The starting design was a 126-residue nanobody directed at a replication protein A OB domain-containing protein from Pteromalinae. It sat with CDR2 and CDR3 against a helix near the target's C-terminus, reaching onto the neighbouring strands and loops. All structures and outcomes here came from prediction, and none was measured in the lab.

Target sequence, possibly a single domain of the protein: MEIDSINSGDFIDIVGIIRNIGEVENIKDDTFVKREVTLKDDLKNELTIVLWNKNAKSFNGNVNDVMSIKAGKVVEYKGIKKVSVLSITILKFNDKSIPEVKRLLKEMIAAKEED

Starting nanobody: QVQLVESGGGSVQAGGSLRLSCAASGNNLGNYVIGWFRQAPGKEREGVAALIWRNDFTYYADSVKGRFTVSLDNAKNTVYLQMNSLKPEDTALYYCAARDISDLLSDSRRRRYKYWGQGTQVTVSA

In silico complex, binder last:
Amino acid sequence: MEIDSINSGDFIDIVGIIRNIGEVENIKDDTFVKREVTLKDDLKNELTIVLWNKNAKSFNGNVNDVMSIKAGKVVEYKGIKKVSVLSITILKFNDKSIPEVKRLLKEMIAAKEED
Amino acid sequence: QVQLVESGGGSVQAGGSLRLSCAASGNNLGNYVIGWFRQAPGKEREGVAALIWRNDFTYYADSVKGRFTVSLDNAKNTVYLQMNSLKPEDTALYYCAARDISDLLSDSRRRRYKYWGQGTQVTVSA
């Protein structure tokens, strides 16, 4: 899904593969805690997911997990659209009941040839 | 680096069952796909089943779907291939193999298995 076609402030559902899990950042004299997670899909699209406070500290996904996000909020910072995780946002990892997650897992497991 | 050792092969009558084991050792096993392959004399080696270590997602070739089950025992670092309803055409040397899952977007599309076990023989008599 191309994020640029989606308006800032919209809520969207997203599935992607975790490429990078950023460090927890303390902001404004520890008033806020932030963590950025980078997702990508099988078409090389990348998207930054922003987690706040408890969600940032307690994030327990791993690189190469397939993450699904329900009701993430599209936000924009310095012209770059990102998806912010809110209290209503639901995150799941490797949930095979979601068709797009299953599709990405199938892409990841595909075996073609030795060597 | 990953080392793989298969065991559990043997002879069985058609309709019988066997369970193969693939004992893995190495660092960061959670980053690997474990595949089962087989090769009968005079035939090309073929993929039979695979499992993503981290999340237990599995794949089966059509020829074995419904009869074979792959599973993981994380505590023992061992992947199992449960083979039921065996047929004479399942006779082959069975291998487990491992590849790193991190390159999903490879242009080669050839996610080659780099580490291989020695193989274990399965013989199914009519």

Residues are numbered sequentially along each chain, without an antibody numbering scheme. In the binder's CDR2, Ala50, Ile52, Phe57 and Tyr59 gathered around target Ile109, with Phe57 also lying along the helix, while Asn55 hydrogen-bonded to target Asn94. In CDR3, Arg99 hydrogen-bonded to the backbone of target Met108 and Ile109. Binder Ile101 and Leu104 rested against target Met108, Leu105 met target Lys40, and Arg112 reached the target's acidic tail.

Each trial was compared with the reference, the best design up to that point. Mutations always refer to the binder.

In trial 1, the R112Q substitution was predicted to be roughly neutral for affinity. Arg112 in CDR3 had formed a salt bridge with target Glu113 and a hydrogen bond to the backbone of Glu114. Glutamine lost both but still lay against Glu114, and binder Leu104 lost contact with target Met108. The salt bridge apparently contributed little, as is common for exposed charge pairs.

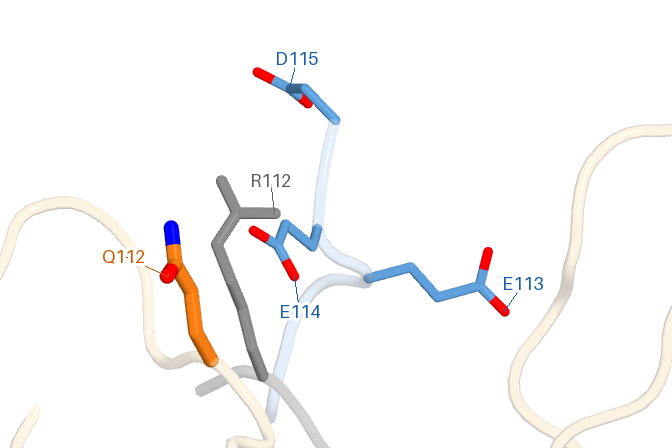
R112Q beside target Glu113, Glu114 and Asp115, with the old side chain in gray, the new one in orange and target residues in blue. These views use one predicted model apiece and draw its polar contacts as dashes; a bond that most other predictions lack is treated as absent in the text.

For trial 2, R54K/R112H, the model indicated impaired binding. Arg54 in CDR2 had rested on target Asn62, and Arg112 had engaged Glu113 and Glu114. Lysine keeps the charge but lacks arginine's flat guanidinium group, while histidine is shorter and mostly uncharged. The binder could not be placed with confidence, and the loss could not be assigned to either mutation.

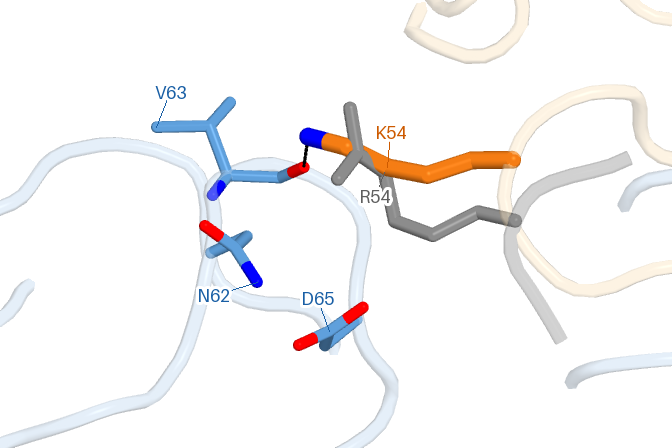
R54K with target Asn62, Val63 and Asp65.

Under N55D/R111W, in trial 3, predicted binding was worse. Asn55 in CDR2 had hydrogen-bonded to target Asn94, and Arg111 in CDR3 had only grazed target Lys112. Aspartate removes a hydrogen-bond donor, and tryptophan trades a flexible charge for a bulky ring. Either could have been responsible, and no reliable complex emerged to tell them apart.

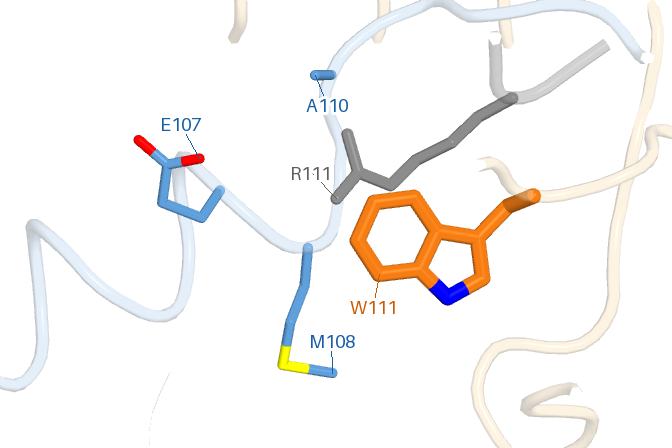
R111W with target Glu107, Met108 and Ala110.

The V33K substitution in trial 4 reduced predicted affinity. Val33 in CDR1 had made light contact with target Met108 and Ile109. The mutant's placement was uncertain, but a long, charged side chain was plausibly a poor fit beside these hydrophobic residues.

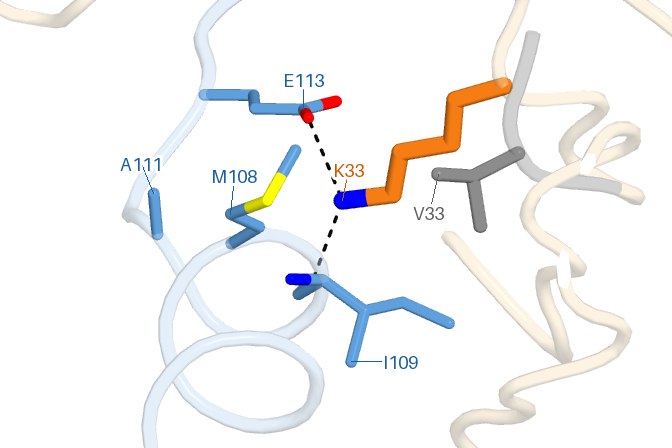
V33K with target Met108, Ile109, Ala111 and Glu113.

Trial 5 tested V33W, and the model again returned impaired binding. Tryptophan offered target Met108 and Ile109 a large, mostly nonpolar surface in place of valine's small one, yet gave no well-defined complex. Together with the lysine result, this suggested limited room at the position.

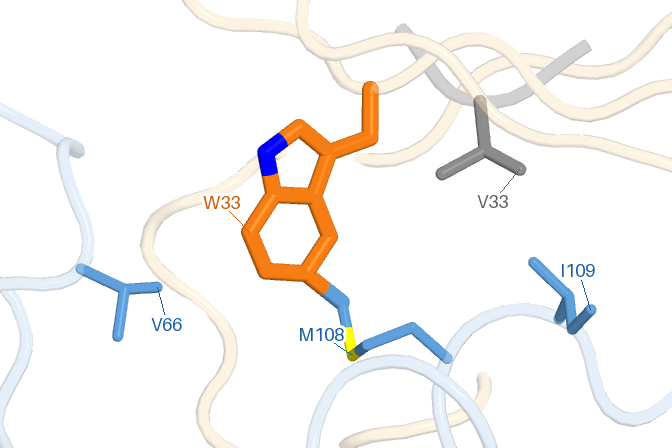
V33W with target Val66, Met108 and Ile109.

With L51F in trial 6, binding was predicted to be worse, and the docking became uncertain. Leu51 in CDR2 had only brushed target Ile109, too little contact to explain the loss. This position usually faces into the nanobody's core, so a ring there may have disturbed its neighbours Ala50 and Ile52.

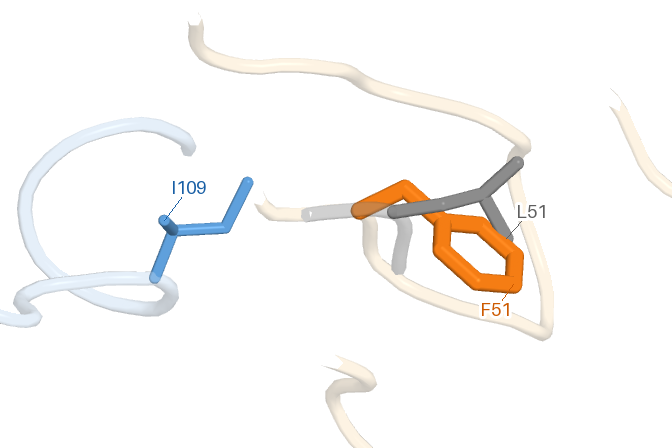
L51F with target Ile109.

In trial 7, the L104F substitution enhanced predicted affinity. Leu104 in CDR3 had lain against target Glu107 and Met108. Phenylalanine kept those contacts and also reached target Ile17 and Asp42. The broader ring seemed to bridge the helix and the adjacent strand, covering hydrophobic surface that leucine had left open. This design became the reference.

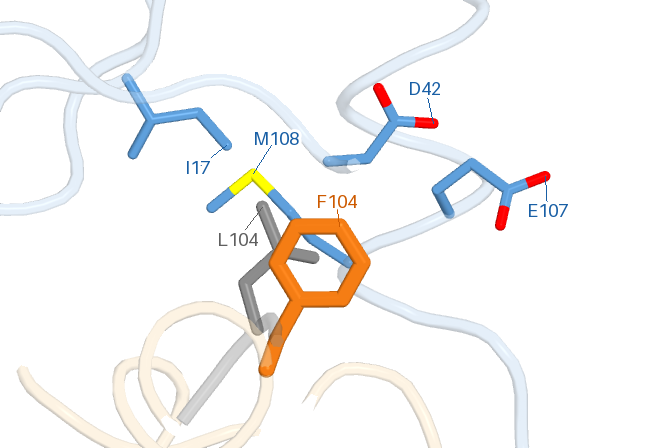
L104F with target Ile17, Asp42, Glu107 and Met108.

The model's result for trial 8, I52V/L105T, was severely impaired binding. In the reference, Ile52 in CDR2 pressed against target Ile109, and Leu105 in CDR3 against target Ile17 and Lys40. Both mutations removed nonpolar surface, and threonine also added a hydroxyl. No dependable binding mode remained, and this trial alone could not apportion the loss.

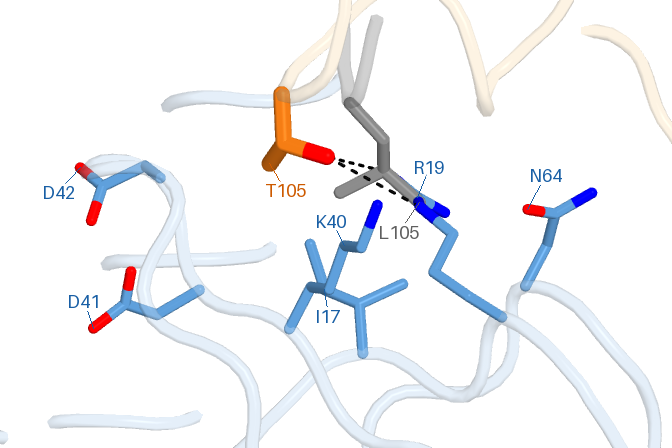
L105T with target Ile17, Arg19, Lys40, Asp41, Asp42 and Asn64.

Under T58G/Y113L, in trial 9, predicted binding was far worse. Thr58 in CDR2 had skimmed target Ile109, and Tyr113 in CDR3 had skimmed target Ala111 and Lys112. Such faint contacts did not account for the model's failure to settle on a complex. Glycine's flexibility or the loss of the tyrosine ring may have loosened the binding loops.

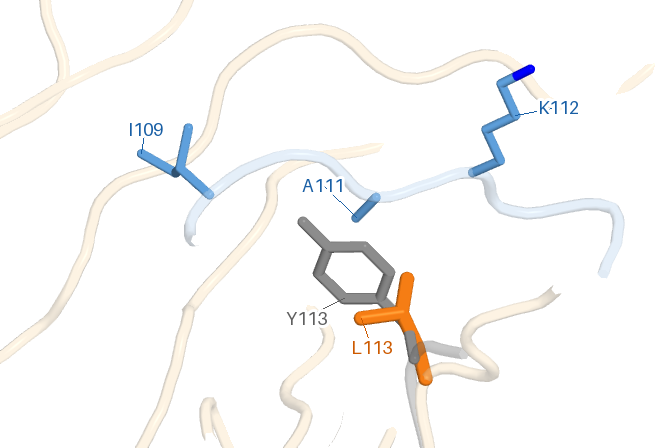
Y113L with target Ile109, Ala111 and Lys112.

The V33F substitution in trial 10 was predicted to reduce affinity sharply. Valine's light contact with target Met108 and Ile109 gave way to an unresolved placement. Lysine, tryptophan and phenylalanine differ in chemistry but are all larger than valine, making crowding the simplest shared explanation.

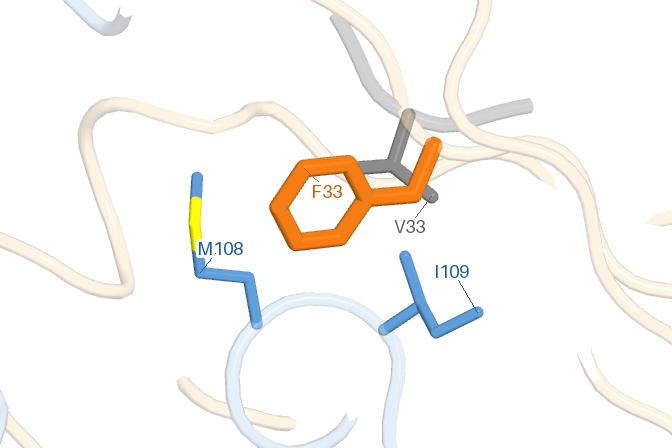
V33F with target Met108 and Ile109.

For T58I in trial 11, the model showed essentially unaltered binding. Isoleucine, like threonine, made only glancing contact with target Ile109. Both are beta-branched, and the hydroxyl appeared dispensable. The reference kept Thr58.

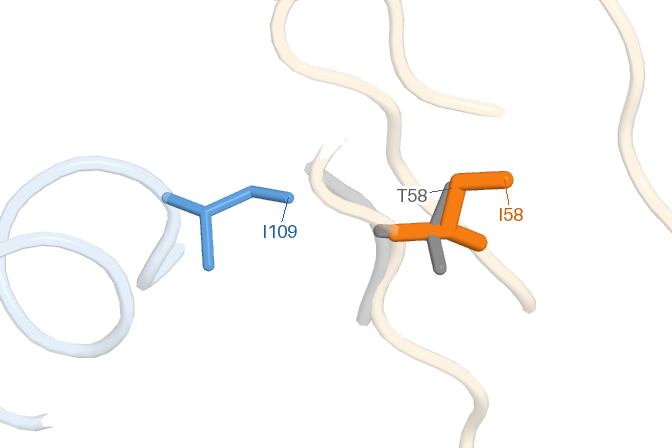
T58I with target Ile109.

With I52V alone, in trial 12, modelled binding was much worse. Ile52 had been part of the cluster around target Ile109, and shortening it by a methyl group left the binder without a credible placement. This pointed to a need for a close fit. It also meant that I52V could explain trial 8 by itself, leaving the effect of L105T unknown.

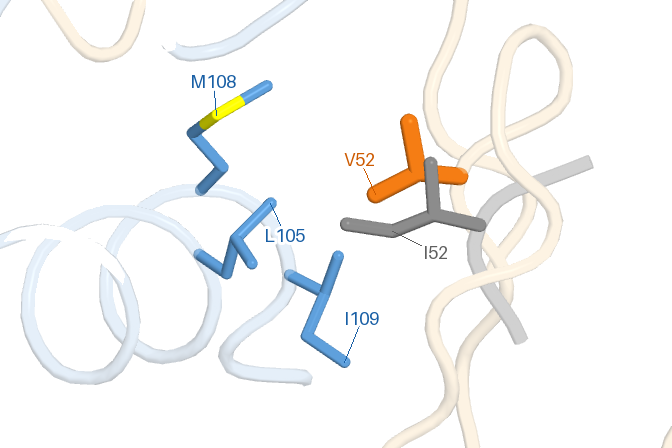
I52V with target Leu105, Met108 and Ile109.

In trial 13, the S106E substitution had little effect on predicted affinity. Ser106 in CDR3 had made a backbone hydrogen bond to target Lys44. Glutamate lost it and only brushed target Lys40 and Lys44. Despite the complementary charges, no salt bridge appeared, and the mutation was not kept.

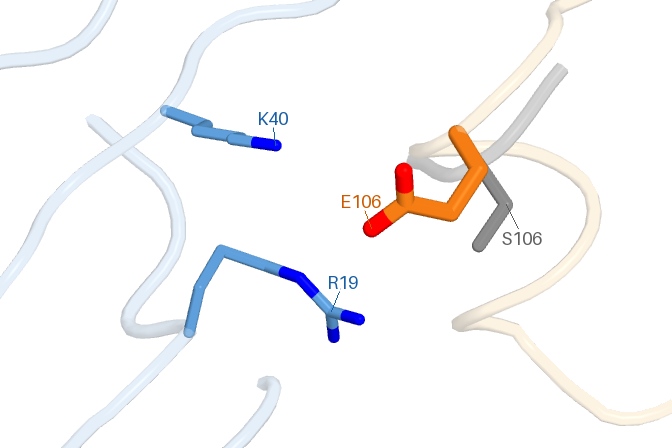
S106E with target Arg19 and Lys40.

Trial 14 introduced I101F, for which the model gave greatly impaired binding. Ile101 in CDR3 had fitted against target Asn64 and Met108. The mutant yielded no trustworthy complex, perhaps because a rigid ring could not occupy the space that suited a branched aliphatic side chain.

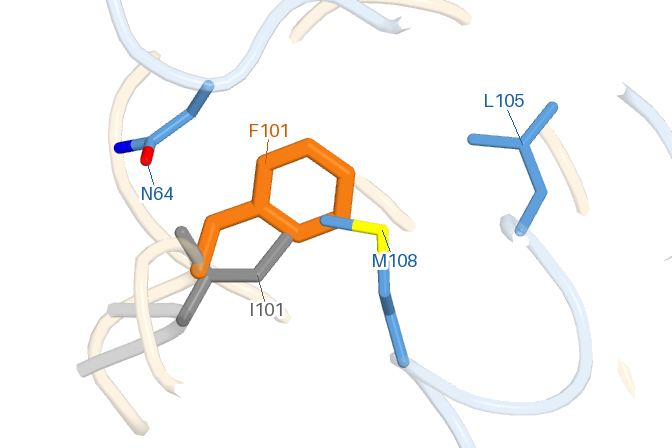
I101F with target Asn64, Leu105 and Met108.

Under G30S/R112E, in trial 15, predicted binding was better. Neither glycine nor serine at position 30 in CDR1 contacted the target consistently. Arg112, which in this reference lay against target Glu114 and Asp115, became a glutamate that merely grazed Glu113. The contacts did not explain the gain, particularly with a new negative charge beside an acidic tail. Neither mutation was tested alone, and both passed into the new reference.

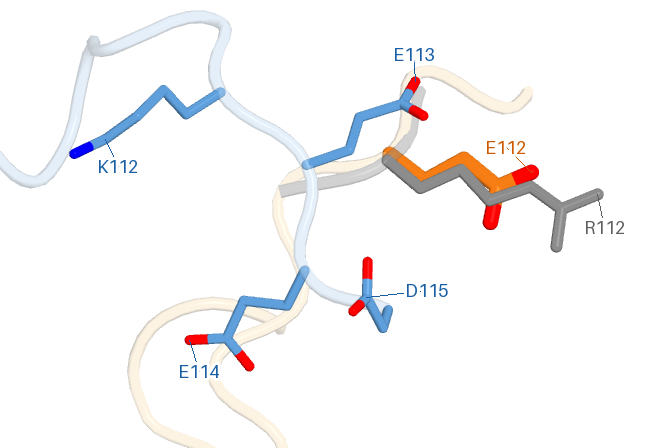
R112E with target Lys112, Glu113, Glu114 and Asp115.

The F104Q substitution in trial 16 lowered predicted affinity. Phe104 had spanned target Ile17, Asp42, Glu107 and Met108, whereas glutamine held no lasting contact and the binder shifted. Binder Leu105 left target Ile17, and binder Arg111 lost its salt bridge to target Glu107 and its contact with Ala110. The ring had apparently anchored this stretch of CDR3 in a way that a flexible, polar side chain could not.

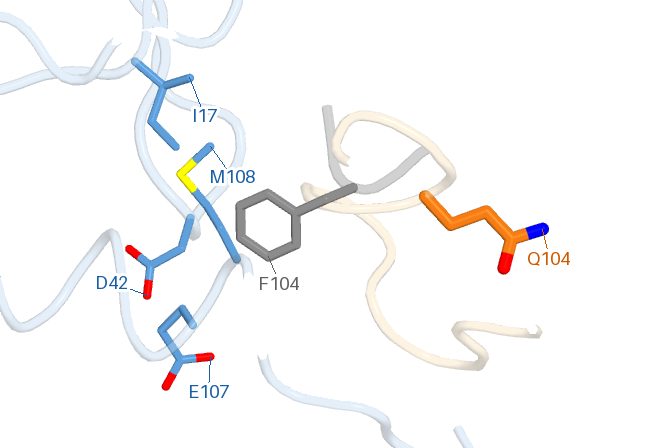
F104Q with target Ile17, Asp42, Glu107 and Met108.

For trial 17, L105F, the model reported greatly improved binding. Leu105 in CDR3 had touched target Ile17 and Arg19 and made a backbone hydrogen bond to Lys40. Phenylalanine lost that bond but lay against Ile17, Arg19 and Lys40 together, a setting that suits a ring because the long basic side chains offer nonpolar stems as well as charge. Elsewhere, binder Asn31 gained a hydrogen bond to target Asn64, and binder Arg54 gained contact with target Asn64 and Asp65, suggesting a closer fit overall. This design became the reference.

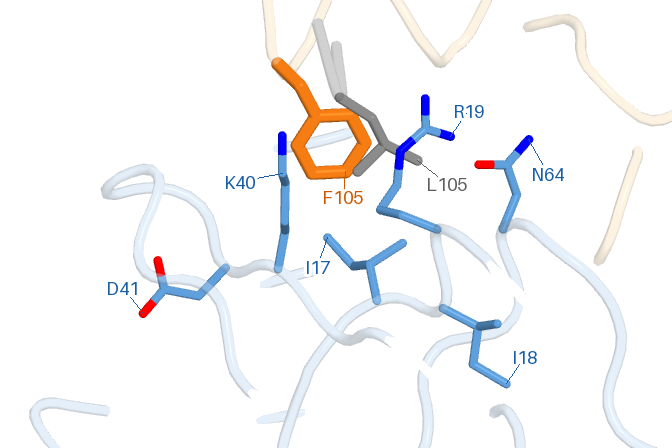
L105F with target Ile17, Ile18, Arg19, Lys40, Asp41 and Asn64.

The best design overall carried G30S/L104F/L105F/R112E. It was predicted to bind far better than the starting nanobody, with a confidently modelled interface.

Final nanobody: QVQLVESGGGSVQAGGSLRLSCAASGNNLSNYVIGWFRQAPGKEREGVAALIWRNDFTYYADSVKGRFTVSLDNAKNTVYLQMNSLKPEDTALYYCAARDISDFFSDSRRREYKYWGQGTQVTVSA

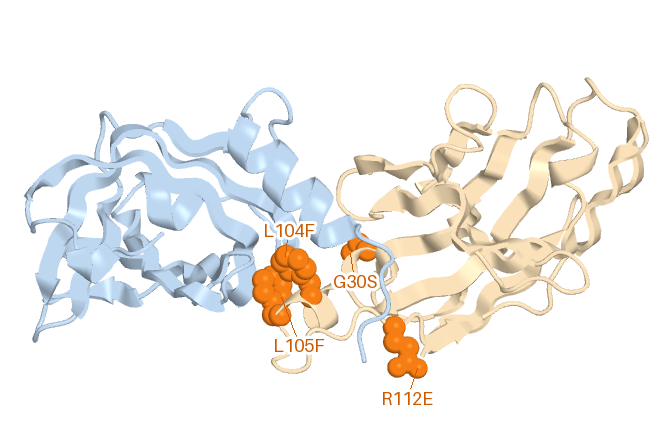
The final complex, with the target in pale blue, the binder in pale orange and side chains that differ from the start as orange spheres.

The predictions favored a binder that gripped target Met108 and Ile109 closely and extended aromatic rings onto the strand surface around Ile17. That meant phenylalanine at binder positions 104 and 105, isoleucine at 52 and 101, and a small side chain such as valine at 33. Ala50, Phe57 and Tyr59 completed the cluster around target Ile109, and Arg99 bonded to the nearby target backbone, although these were never varied.

Polar contacts ringed this core in the final model. Binder Asn31 and Asn55 hydrogen-bonded to target Asn64 and Asn94, while binder Arg54, Asp107 and Arg111 formed salt bridges with target Asp65, Lys44 and Glu107, respectively. Their individual worth was not isolated. The predictions showed little need for arginine at binder position 112 and no benefit from glutamate at 106 or isoleucine at 58. They disfavored larger side chains at 33, phenylalanine at 51 or 101, shortening Ile52, and a polar glutamine in place of the ring at 104.